The target is quinol monooxygenase YgiN from Prevotella.

Target sequence: MVRVNSMFNVKDEADAQQVKQMARQLIEQSRLEEGNLSYDLFQGSTPTCLLFCETWLDNDAFKAHVASQHYTTIMPKIQKLIVGNKDLKIFEYE

Starting antibody Fv, with each chain numbered sequentially: VH: QVQLVQSGAEVKKPGSSVKVSCKASGYTFTYHAISWVRQAPGQGLEWIGGILPEYDIANYNAKFQGRVTITVDKSTTTAYMELSSLRSEDTAVYFCARLTLLEDDLWMDVWGQGTTVTVSS VL: DIQMTQSPSSLSASVGDRVTITCKASQSISNRLAWYQQKPGKAPKFLIYAASNRASGVPDRFSGSGSGTDFTLTISSLQPEDFATYFCQQQNGYSATFGQGTKLEIK

The two are predicted to dock like this:
Amino acid sequence: MVRVNSMFNVKDEADAQQVKQMARQLIEQSRLEEGNLSYDLFQGSTPTCLLFCETWLDNDAFKAHVASQHYTTIMPKIQKLIVGNKDLKIFEYE
Amino acid sequence: QVQLVQSGAEVKKPGSSVKVSCKASGYTFTYHAISWVRQAPGQGLEWIGGILPEYDIANYNAKFQGRVTITVDKSTTTAYMELSSLRSEDTAVYFCARLTLLEDDLWMDVWGQGTTVTVSS
Amino acid sequence: DIQMTQSPSSLSASVGDRVTITCKASQSISNRLAWYQQKPGKAPKFLIYAASNRASGVPDRFSGSGSGTDFTLTISSLQPEDFATYFCQQQNGYSATFGQGTKLEIK
Repeated sequence: MVRVNSMFNVKDEADAQQVKQMARQLIEQSRLEEGNLSYDLFQGSTPTCLLFCETWLDNDAFKAHVASQHYTTIMPKIQKLIVGNKDLKIFEYE
Repeated sequence: QVQLVQSGAEVKKPGSSVKVSCKASGYTFTYHAISWVRQAPGQGLEWIGGILPEYDIANYNAKFQGRVTITVDKSTTTAYMELSSLRSEDTAVYFCARLTLLEDDLWMDVWGQGTTVTVSS
Repeated sequence: DIQMTQSPSSLSASVGDRVTITCKASQSISNRLAWYQQKPGKAPKFLIYAASNRASGVPDRFSGSGSGTDFTLTISSLQPEDFATYFCQQQNGYSATFGQGTKLEIK
């Protein structure tokens, strides 16, 4: 299995709400992908801190996800709102 | 300003390998895929493959599968394309290009200056 | 695999002429087509994206049109600096297919 955690900050709460709106379709379509086990967006106790948490059956499923239309059209729009570096952690496990 | 700067020209013998570098600057390196394209003398453009630097996920044109390896170094914001088992027909100018989202699709908006690779015996 | 076929292969025209270059896809690609200009010894220059949108800094004399399988690049009044080879390109996610190119020569 593959776990993907991606934590990032946005400028303000307005941008955090905008990310949540853009992410609705991304989450919905990603959960329909074969090999997706979970896909969630969390907001931290600091409301400008956001976290994508994803679980995929294997690396091939994750590779298919990052090539999908919903990823390639939505994630770049979210990335424009990110301030600083994204903290990305990818774990492979059995 | 967004810029891709490639390594210098190379002359290689058949059967050897070449590794071309593409140094990116002026944007968040991990947010854009890098494509590699070549052009043989007097010929058109041919897509070799590309890479998503954030995930270190590469994809290849089937024509080059088994001979090409595309990698990145995030710390130097540099992409690499290595082509092995070189033949005279691999003589070409090799370009890197950045993919960007415009109108809900990805496009090659910024190109490196090109790297001439000459394979001769 | 999608194949991109350009027409004509080469073209000679005078300054001030209106020129049209065509590109045909072997199957529908919607509007996922770009045009590039390439001068000898230089990298391709991003000209048109999504069939009809001009890239930043591209003069108004360049226009693109089409959808599905049939696409055109038009230069409304040819200038001396427009001597180049023009490529169409289908972009499908991270992968790409190029037309064979059209060489435009200025008389």

All structures and effects of sequence changes described here are computed predictions, not measurements.

What does heavy Glu54His/Asp104Tyr do to the starting design, our first incumbent?

Prediction: A large loss. In the incumbent, heavy Glu54 in CDR-H2 forms a salt bridge with target Lys86 and lies against Leu88, while heavy Asp104 in CDR-H3 pairs with target Lys77. The variant cannot be placed reliably on the target. Removing both negative charges probably leaves these lysines without partners.

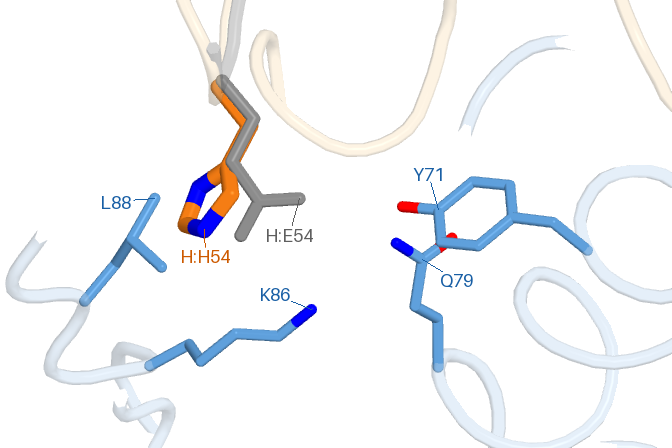
Heavy Glu54His is overlaid on the incumbent's pose, with the old side chain gray, the new one orange, and target Tyr71, Gln79, Lys86 and Leu88 blue. In every panel, a dashed line is a polar contact in that particular model; the text follows the consensus of the predictions, so the two can differ.

How does the incumbent respond to a pair of valines, heavy Tyr31Val/Leu52Val?

Prediction: It suffers a large loss. Heavy Tyr31 in CDR-H1 rests on target Gln79, and heavy Leu52 in CDR-H2 meets target Val66. Valine is shorter than either and may lack the reach of the tyrosine ring, but the variant's placement is uncertain, and this round cannot separate the two replacements.

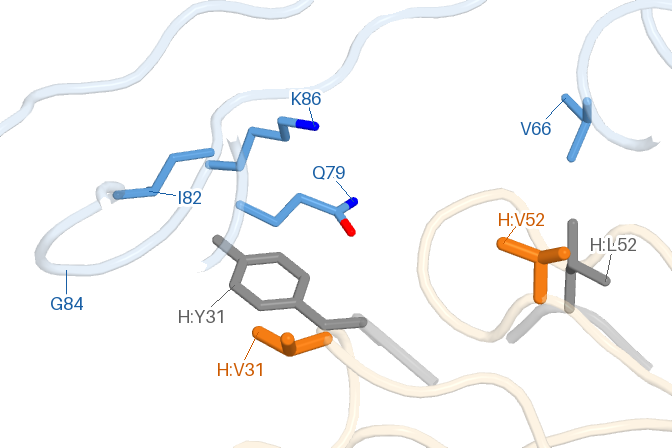
Heavy Tyr31Val/Leu52Val is shown with target Val66, Gln79, Ile82, Gly84 and Lys86.

What follows from heavy Tyr55His/Leu101Ile?

Prediction: The loss is large, and no dependable pose emerges. Heavy Tyr55 in CDR-H2 nestles among target Phe62, Val66, Tyr71 and Leu88 and hydrogen-bonds to Tyr71. Heavy Leu101 in CDR-H3 leans on target Pro76 and Lys77. The smaller, more polar histidine may fill the hydrophobic patch poorly, while isoleucine branches closer to the backbone than leucine and could fit differently.

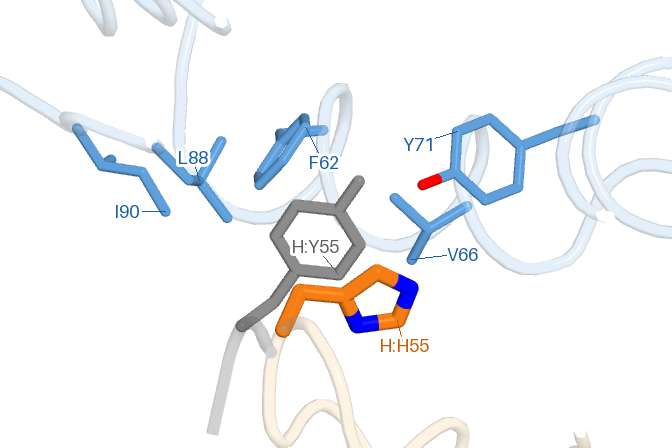
Heavy Tyr55His appears beside target Phe62, Val66, Tyr71, Leu88 and Ile90.

How do the same positions take heavy Tyr55Ile/Leu101Asn?

Prediction: This round also brings a large loss. Isoleucine keeps heavy position 55 hydrophobic but has neither the ring nor the hydroxyl that engage target Tyr71. Asparagine puts a polar amide where leucine met target Pro76. Either could be costly, though the modelled complex is too uncertain to show new contacts.

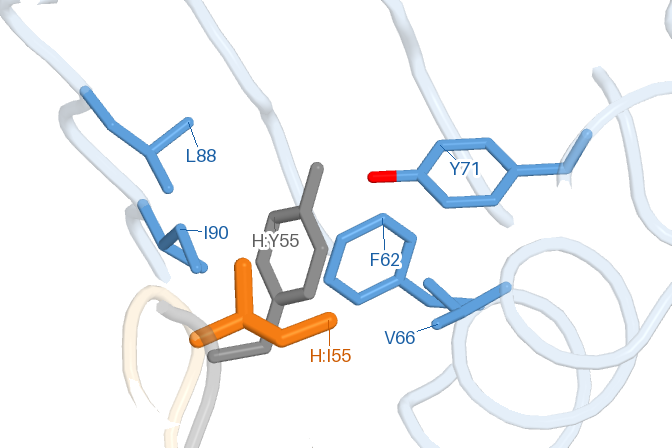
Target Phe62, Val66, Tyr71, Leu88 and Ile90 are drawn around heavy Tyr55Ile.

What happens with heavy Tyr31Ile/Asp104Tyr?

Prediction: A large loss, with the antibody's position unresolved. The heavy chain gives up both the ring against target Gln79 and the charge facing target Lys77. Tyrosine can form hydrogen bonds, but it is bulky and neutral, so it is probably a poor substitute for aspartate in a salt bridge.

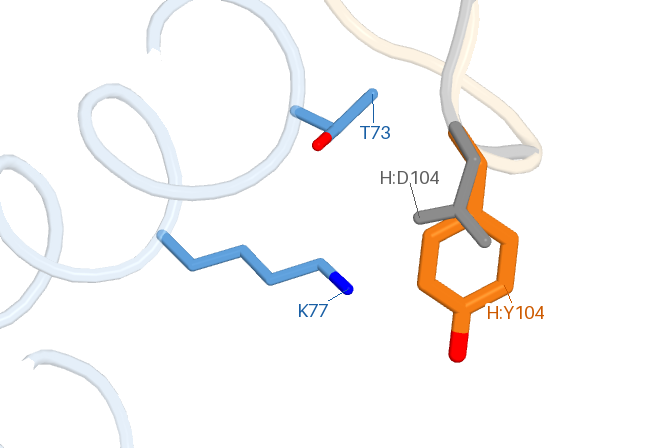
Heavy Asp104Tyr is laid onto the incumbent's pose beside target Thr73 and Lys77.

Where does heavy Tyr31Phe/Leu52Ser leave the design?

Prediction: At a loss, though a milder one than in the earlier rounds. Phenylalanine preserves a ring that could meet target Gln79, which may limit the damage, while the small, polar serine offers little to target Val66. Without a trustworthy pose, both ideas remain inferences.

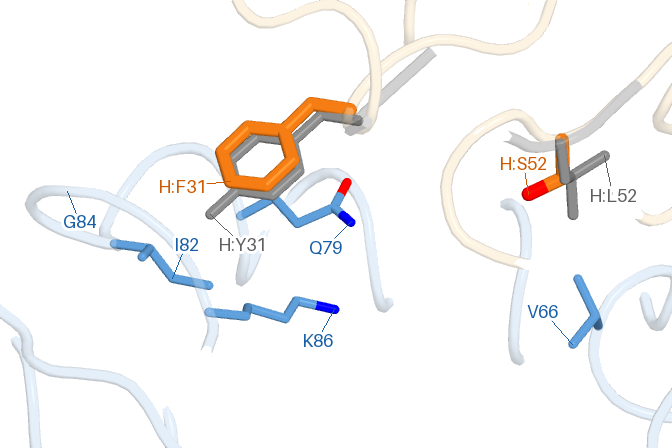
Heavy Tyr31Phe/Leu52Ser is seen with target Val66, Gln79, Ile82, Gly84 and Lys86.

What comes of heavy Thr30Ile/light Gly93Ile?

Prediction: A large gain, and both replacements pass into the new incumbent. Light Gly93 in CDR-L3 has no lasting target contact, whereas isoleucine there reaches Ala67 on a target helix. Heavy position 30 in CDR-H1 makes no consistent contact before or after. Elsewhere, heavy Asn59 gains a hydrogen bond to target Lys63, light Tyr94 settles against target Val66, and heavy Glu54 loses its packing on target Lys86 but keeps the salt bridge. The added nonpolar contact is a plausible cause, although neither replacement is tested alone.

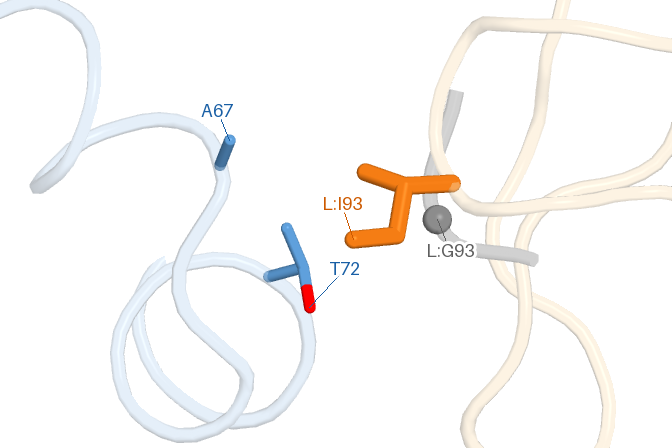
Light Gly93Ile is shown with target Ala67 and Thr72.

How does this incumbent fare with heavy Glu54Phe/Ala58Glu?

Prediction: It takes a large loss. Phenylalanine might suit target Leu88, but it cannot keep the salt bridge to target Lys86. Heavy Ala58 hydrogen-bonds to target Lys63 through its backbone, so that bond needs no acidic side chain. The variant has no reliable pose, and the new glutamate apparently fails to make up for the one removed.

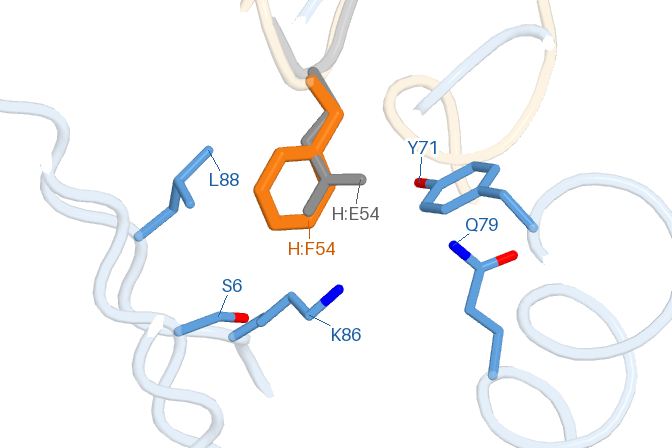
Heavy Glu54Phe is superposed on the incumbent's pose with target Ser6, Tyr71, Gln79, Lys86 and Leu88.

What is the effect of heavy Glu54Leu/Asn59Gln?

Prediction: The result is a large loss, with no clear placement. Leucine removes the charge that pairs with target Lys86, and glutamine lengthens the side chain that hydrogen-bonds to target Lys63. Histidine, phenylalanine and leucine at heavy position 54 all accompany losses, which suggests that the acid matters, though each comes with a second replacement.

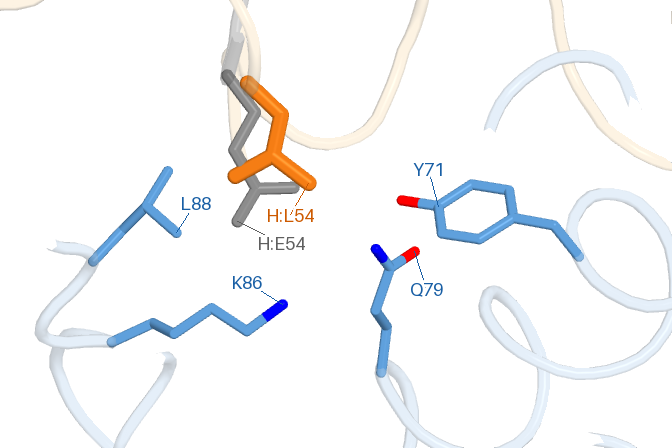
Heavy Glu54Leu is set onto the incumbent's pose near target Tyr71, Gln79, Lys86 and Leu88.

What if two leucines become rings, in heavy Leu52Phe/Leu101His?

Prediction: A large loss follows. In the incumbent, heavy Leu52 contacts target Val66, and heavy Leu101 lies along a helix at target Thr73 and Pro76. Phenylalanine may be too bulky for the first site and histidine too polar for the second, but the variant's geometry is too doubtful to confirm either.

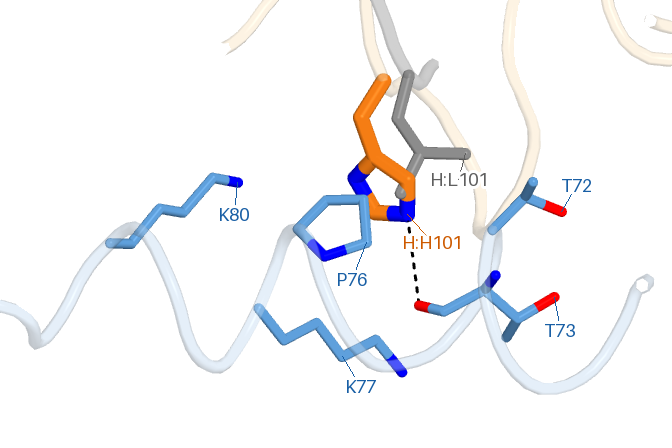
Heavy Leu101His appears with target Thr72, Thr73, Pro76, Lys77 and Lys80.

How does heavy Tyr31Asn/Asp104Asn compare with the incumbent?

Prediction: It shows a large loss and finds no settled pose. Heavy Tyr31 touches target Gln79 and Lys86 in the incumbent, and asparagine offers much less surface. At heavy position 104, asparagine keeps aspartate's shape but drops the charge that attracts target Lys77. This fits a need for the salt bridge, although the missing ring could also explain the result.

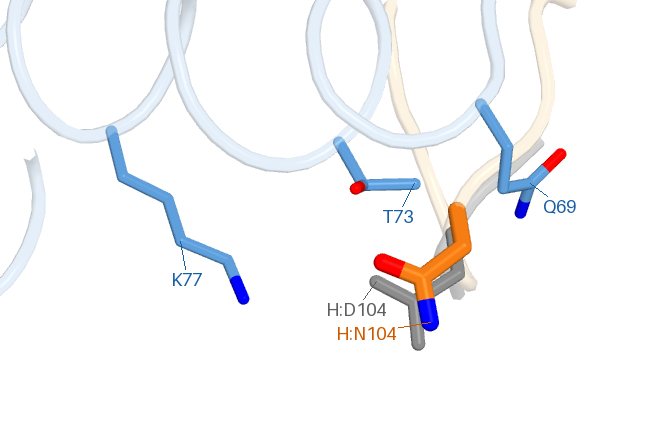
Heavy Asp104Asn is overlaid on the incumbent's pose with target Gln69, Thr73 and Lys77.

What does heavy Leu52Phe/light Tyr94Trp bring?

Prediction: A large loss. Heavy Phe52 still meets target Val66, as leucine does. Light Tyr94 in CDR-L3 lies against target Val66 and Ala67 and hydrogen-bonds to the Val66 backbone, whereas tryptophan contacts target Lys63 and Ala67 without that bond. The extra bulk seems not to compensate for a well-placed hydroxyl, and the phenylalanine may add its own cost.

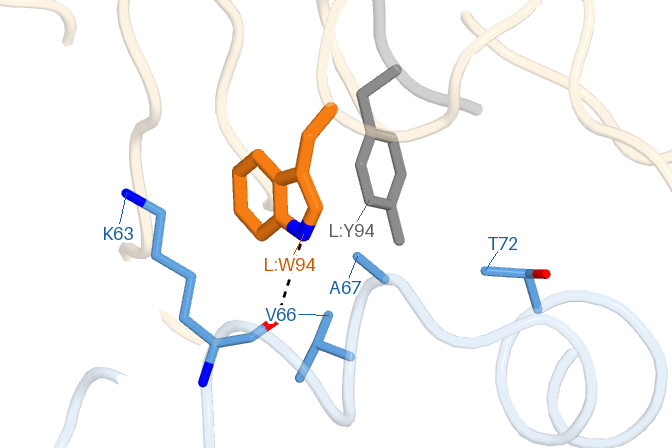
Light Tyr94Trp is drawn with target Lys63, Val66, Ala67 and Thr72.

How do two aspartates, heavy Tyr55Asp/light Ile93Asp, affect the design?

Prediction: They produce a large loss and leave its placement uncertain. Heavy Tyr55 occupies the patch around target Phe62 and Leu88, and light Ile93 covers target Ala67. Burying a charge against nonpolar groups is costly, so acids probably suit neither site, even with target lysines nearby.

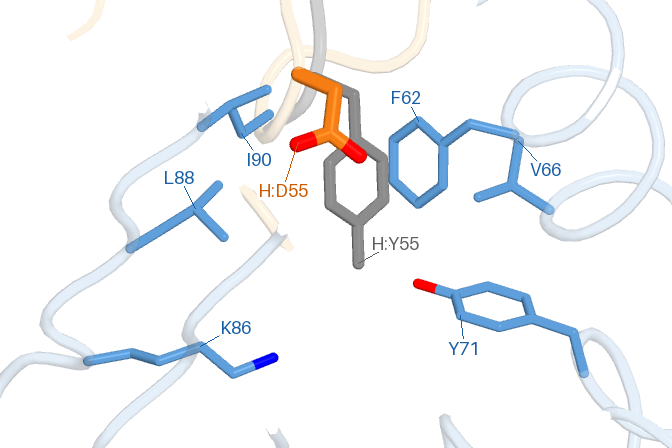
Heavy Tyr55Asp is laid onto the incumbent's pose among target Phe62, Val66, Tyr71, Lys86, Leu88 and Ile90.

What results from heavy Ala58Val/light Tyr94Thr?

Prediction: The round ends in a large loss. Heavy Val58 keeps the backbone hydrogen bond to target Lys63, but light Thr94 only grazes target Ala67 and loses the bond to Val66. The antibody shifts, separating heavy Leu52 from target Val66 and heavy Ile57 from target Phe62, and breaking the bond from heavy Asn59 to target Lys63. Light Tyr94 may therefore help hold the heavy chain in place, though the valine could contribute to the shift.

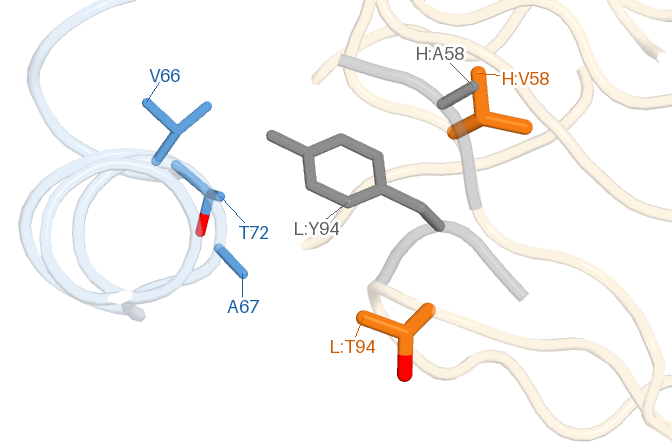
Light Tyr94Thr/heavy Ala58Val is shown with target Val66, Ala67 and Thr72.

What about heavy Tyr55Phe/light Tyr94Asn?

Prediction: Here too the loss is large. Heavy Phe55 retains the packing against target Phe62, Val66, Tyr71 and Leu88 but cannot hydrogen-bond to Tyr71. Light Asn94 scarcely reaches target Ala67 and makes no bond to Val66, and heavy Asn59 lets go of target Lys63. Both tyrosine hydroxyls disappear along with the light-chain ring, so their separate worth is unknown.

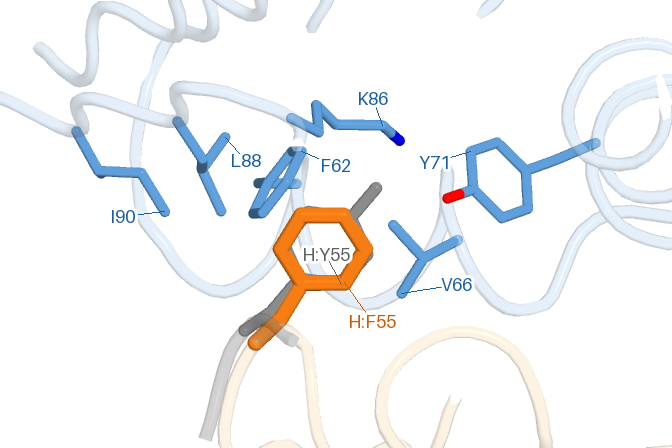
Heavy Tyr55Phe appears among target Phe62, Val66, Tyr71, Lys86, Leu88 and Ile90.

How does the incumbent respond to heavy Leu52Val/Asp105Asn?

Prediction: With a large gain, so both replacements are kept. Heavy Val52 preserves the contact with target Val66, while heavy position 105 in CDR-H3 has no persistent target contact in either form. Heavy Ile57 now also reaches target Val66 and light Ile93 reaches target Thr72, although the bond from heavy Asn59 to target Lys63 is lost. The smaller valine may let its neighbours settle closer, or removing a charge may help indirectly; the contacts do not decide this. The same valine accompanies a loss alongside heavy Tyr31Val, which casts suspicion on that partner, though the background also differs.

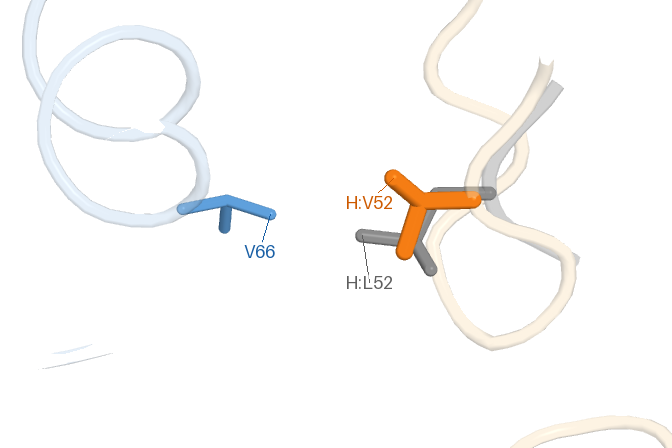
Heavy Leu52Val is shown beside target Val66.

The best design overall carries heavy Thr30Ile/Leu52Val/Asp105Asn and light Gly93Ile. It shows a large predicted gain over the start and has a confidently modelled interface.

Final sequence: VH: QVQLVQSGAEVKKPGSSVKVSCKASGYTFIYHAISWVRQAPGQGLEWIGGIVPEYDIANYNAKFQGRVTITVDKSTTTAYMELSSLRSEDTAVYFCARLTLLEDNLWMDVWGQGTTVTVSS VL: DIQMTQSPSSLSASVGDRVTITCKASQSISNRLAWYQQKPGKAPKFLIYAASNRASGVPDRFSGSGSGTDFTLTISSLQPEDFATYFCQQQNIYSATFGQGTKLEIK

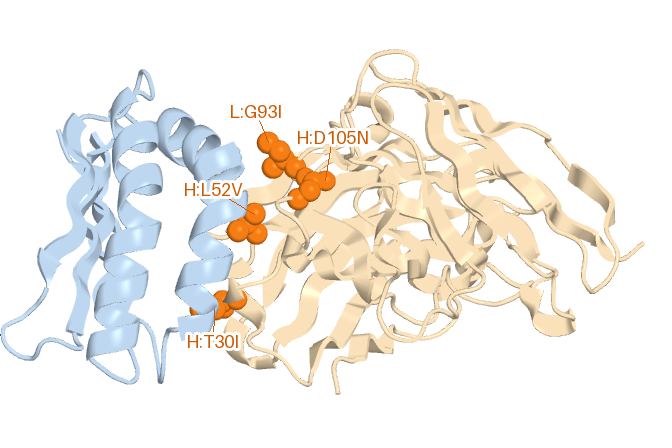
The whole final complex shows the target in pale blue and the antibody in pale orange, with side chains that differ from the start as orange spheres.

Against this target, the predictions favor close nonpolar packing along its helical surface, anchored by tyrosines. Heavy Tyr55 fills the patch of target Phe62, Val66, Tyr71 and Leu88 and hydrogen-bonds to Tyr71, while light Tyr94 bonds to the target Val66 backbone. Around them, the favored side chains are aliphatic: heavy Val52 and Ile57 at target Val66, light Ile93 at target Ala67 and Thr72, heavy Leu101 near target Pro76, and heavy Leu106 at target Thr72.

The predictions also favor acids at heavy positions 54 and 104, facing target Lys86 and Lys77, and an aromatic ring at heavy position 31 against target Gln79. Heavy position 58 holds target Lys63 through its backbone.

They disfavor variants that neutralize those acids, replace the contacting tyrosines, put a ring at heavy position 52, or bring polar or charged groups into the nonpolar contacts. Because every replacement is tested in a pair, and heavy Ile57 and Leu106 are never varied, these preferences for individual positions remain inferences.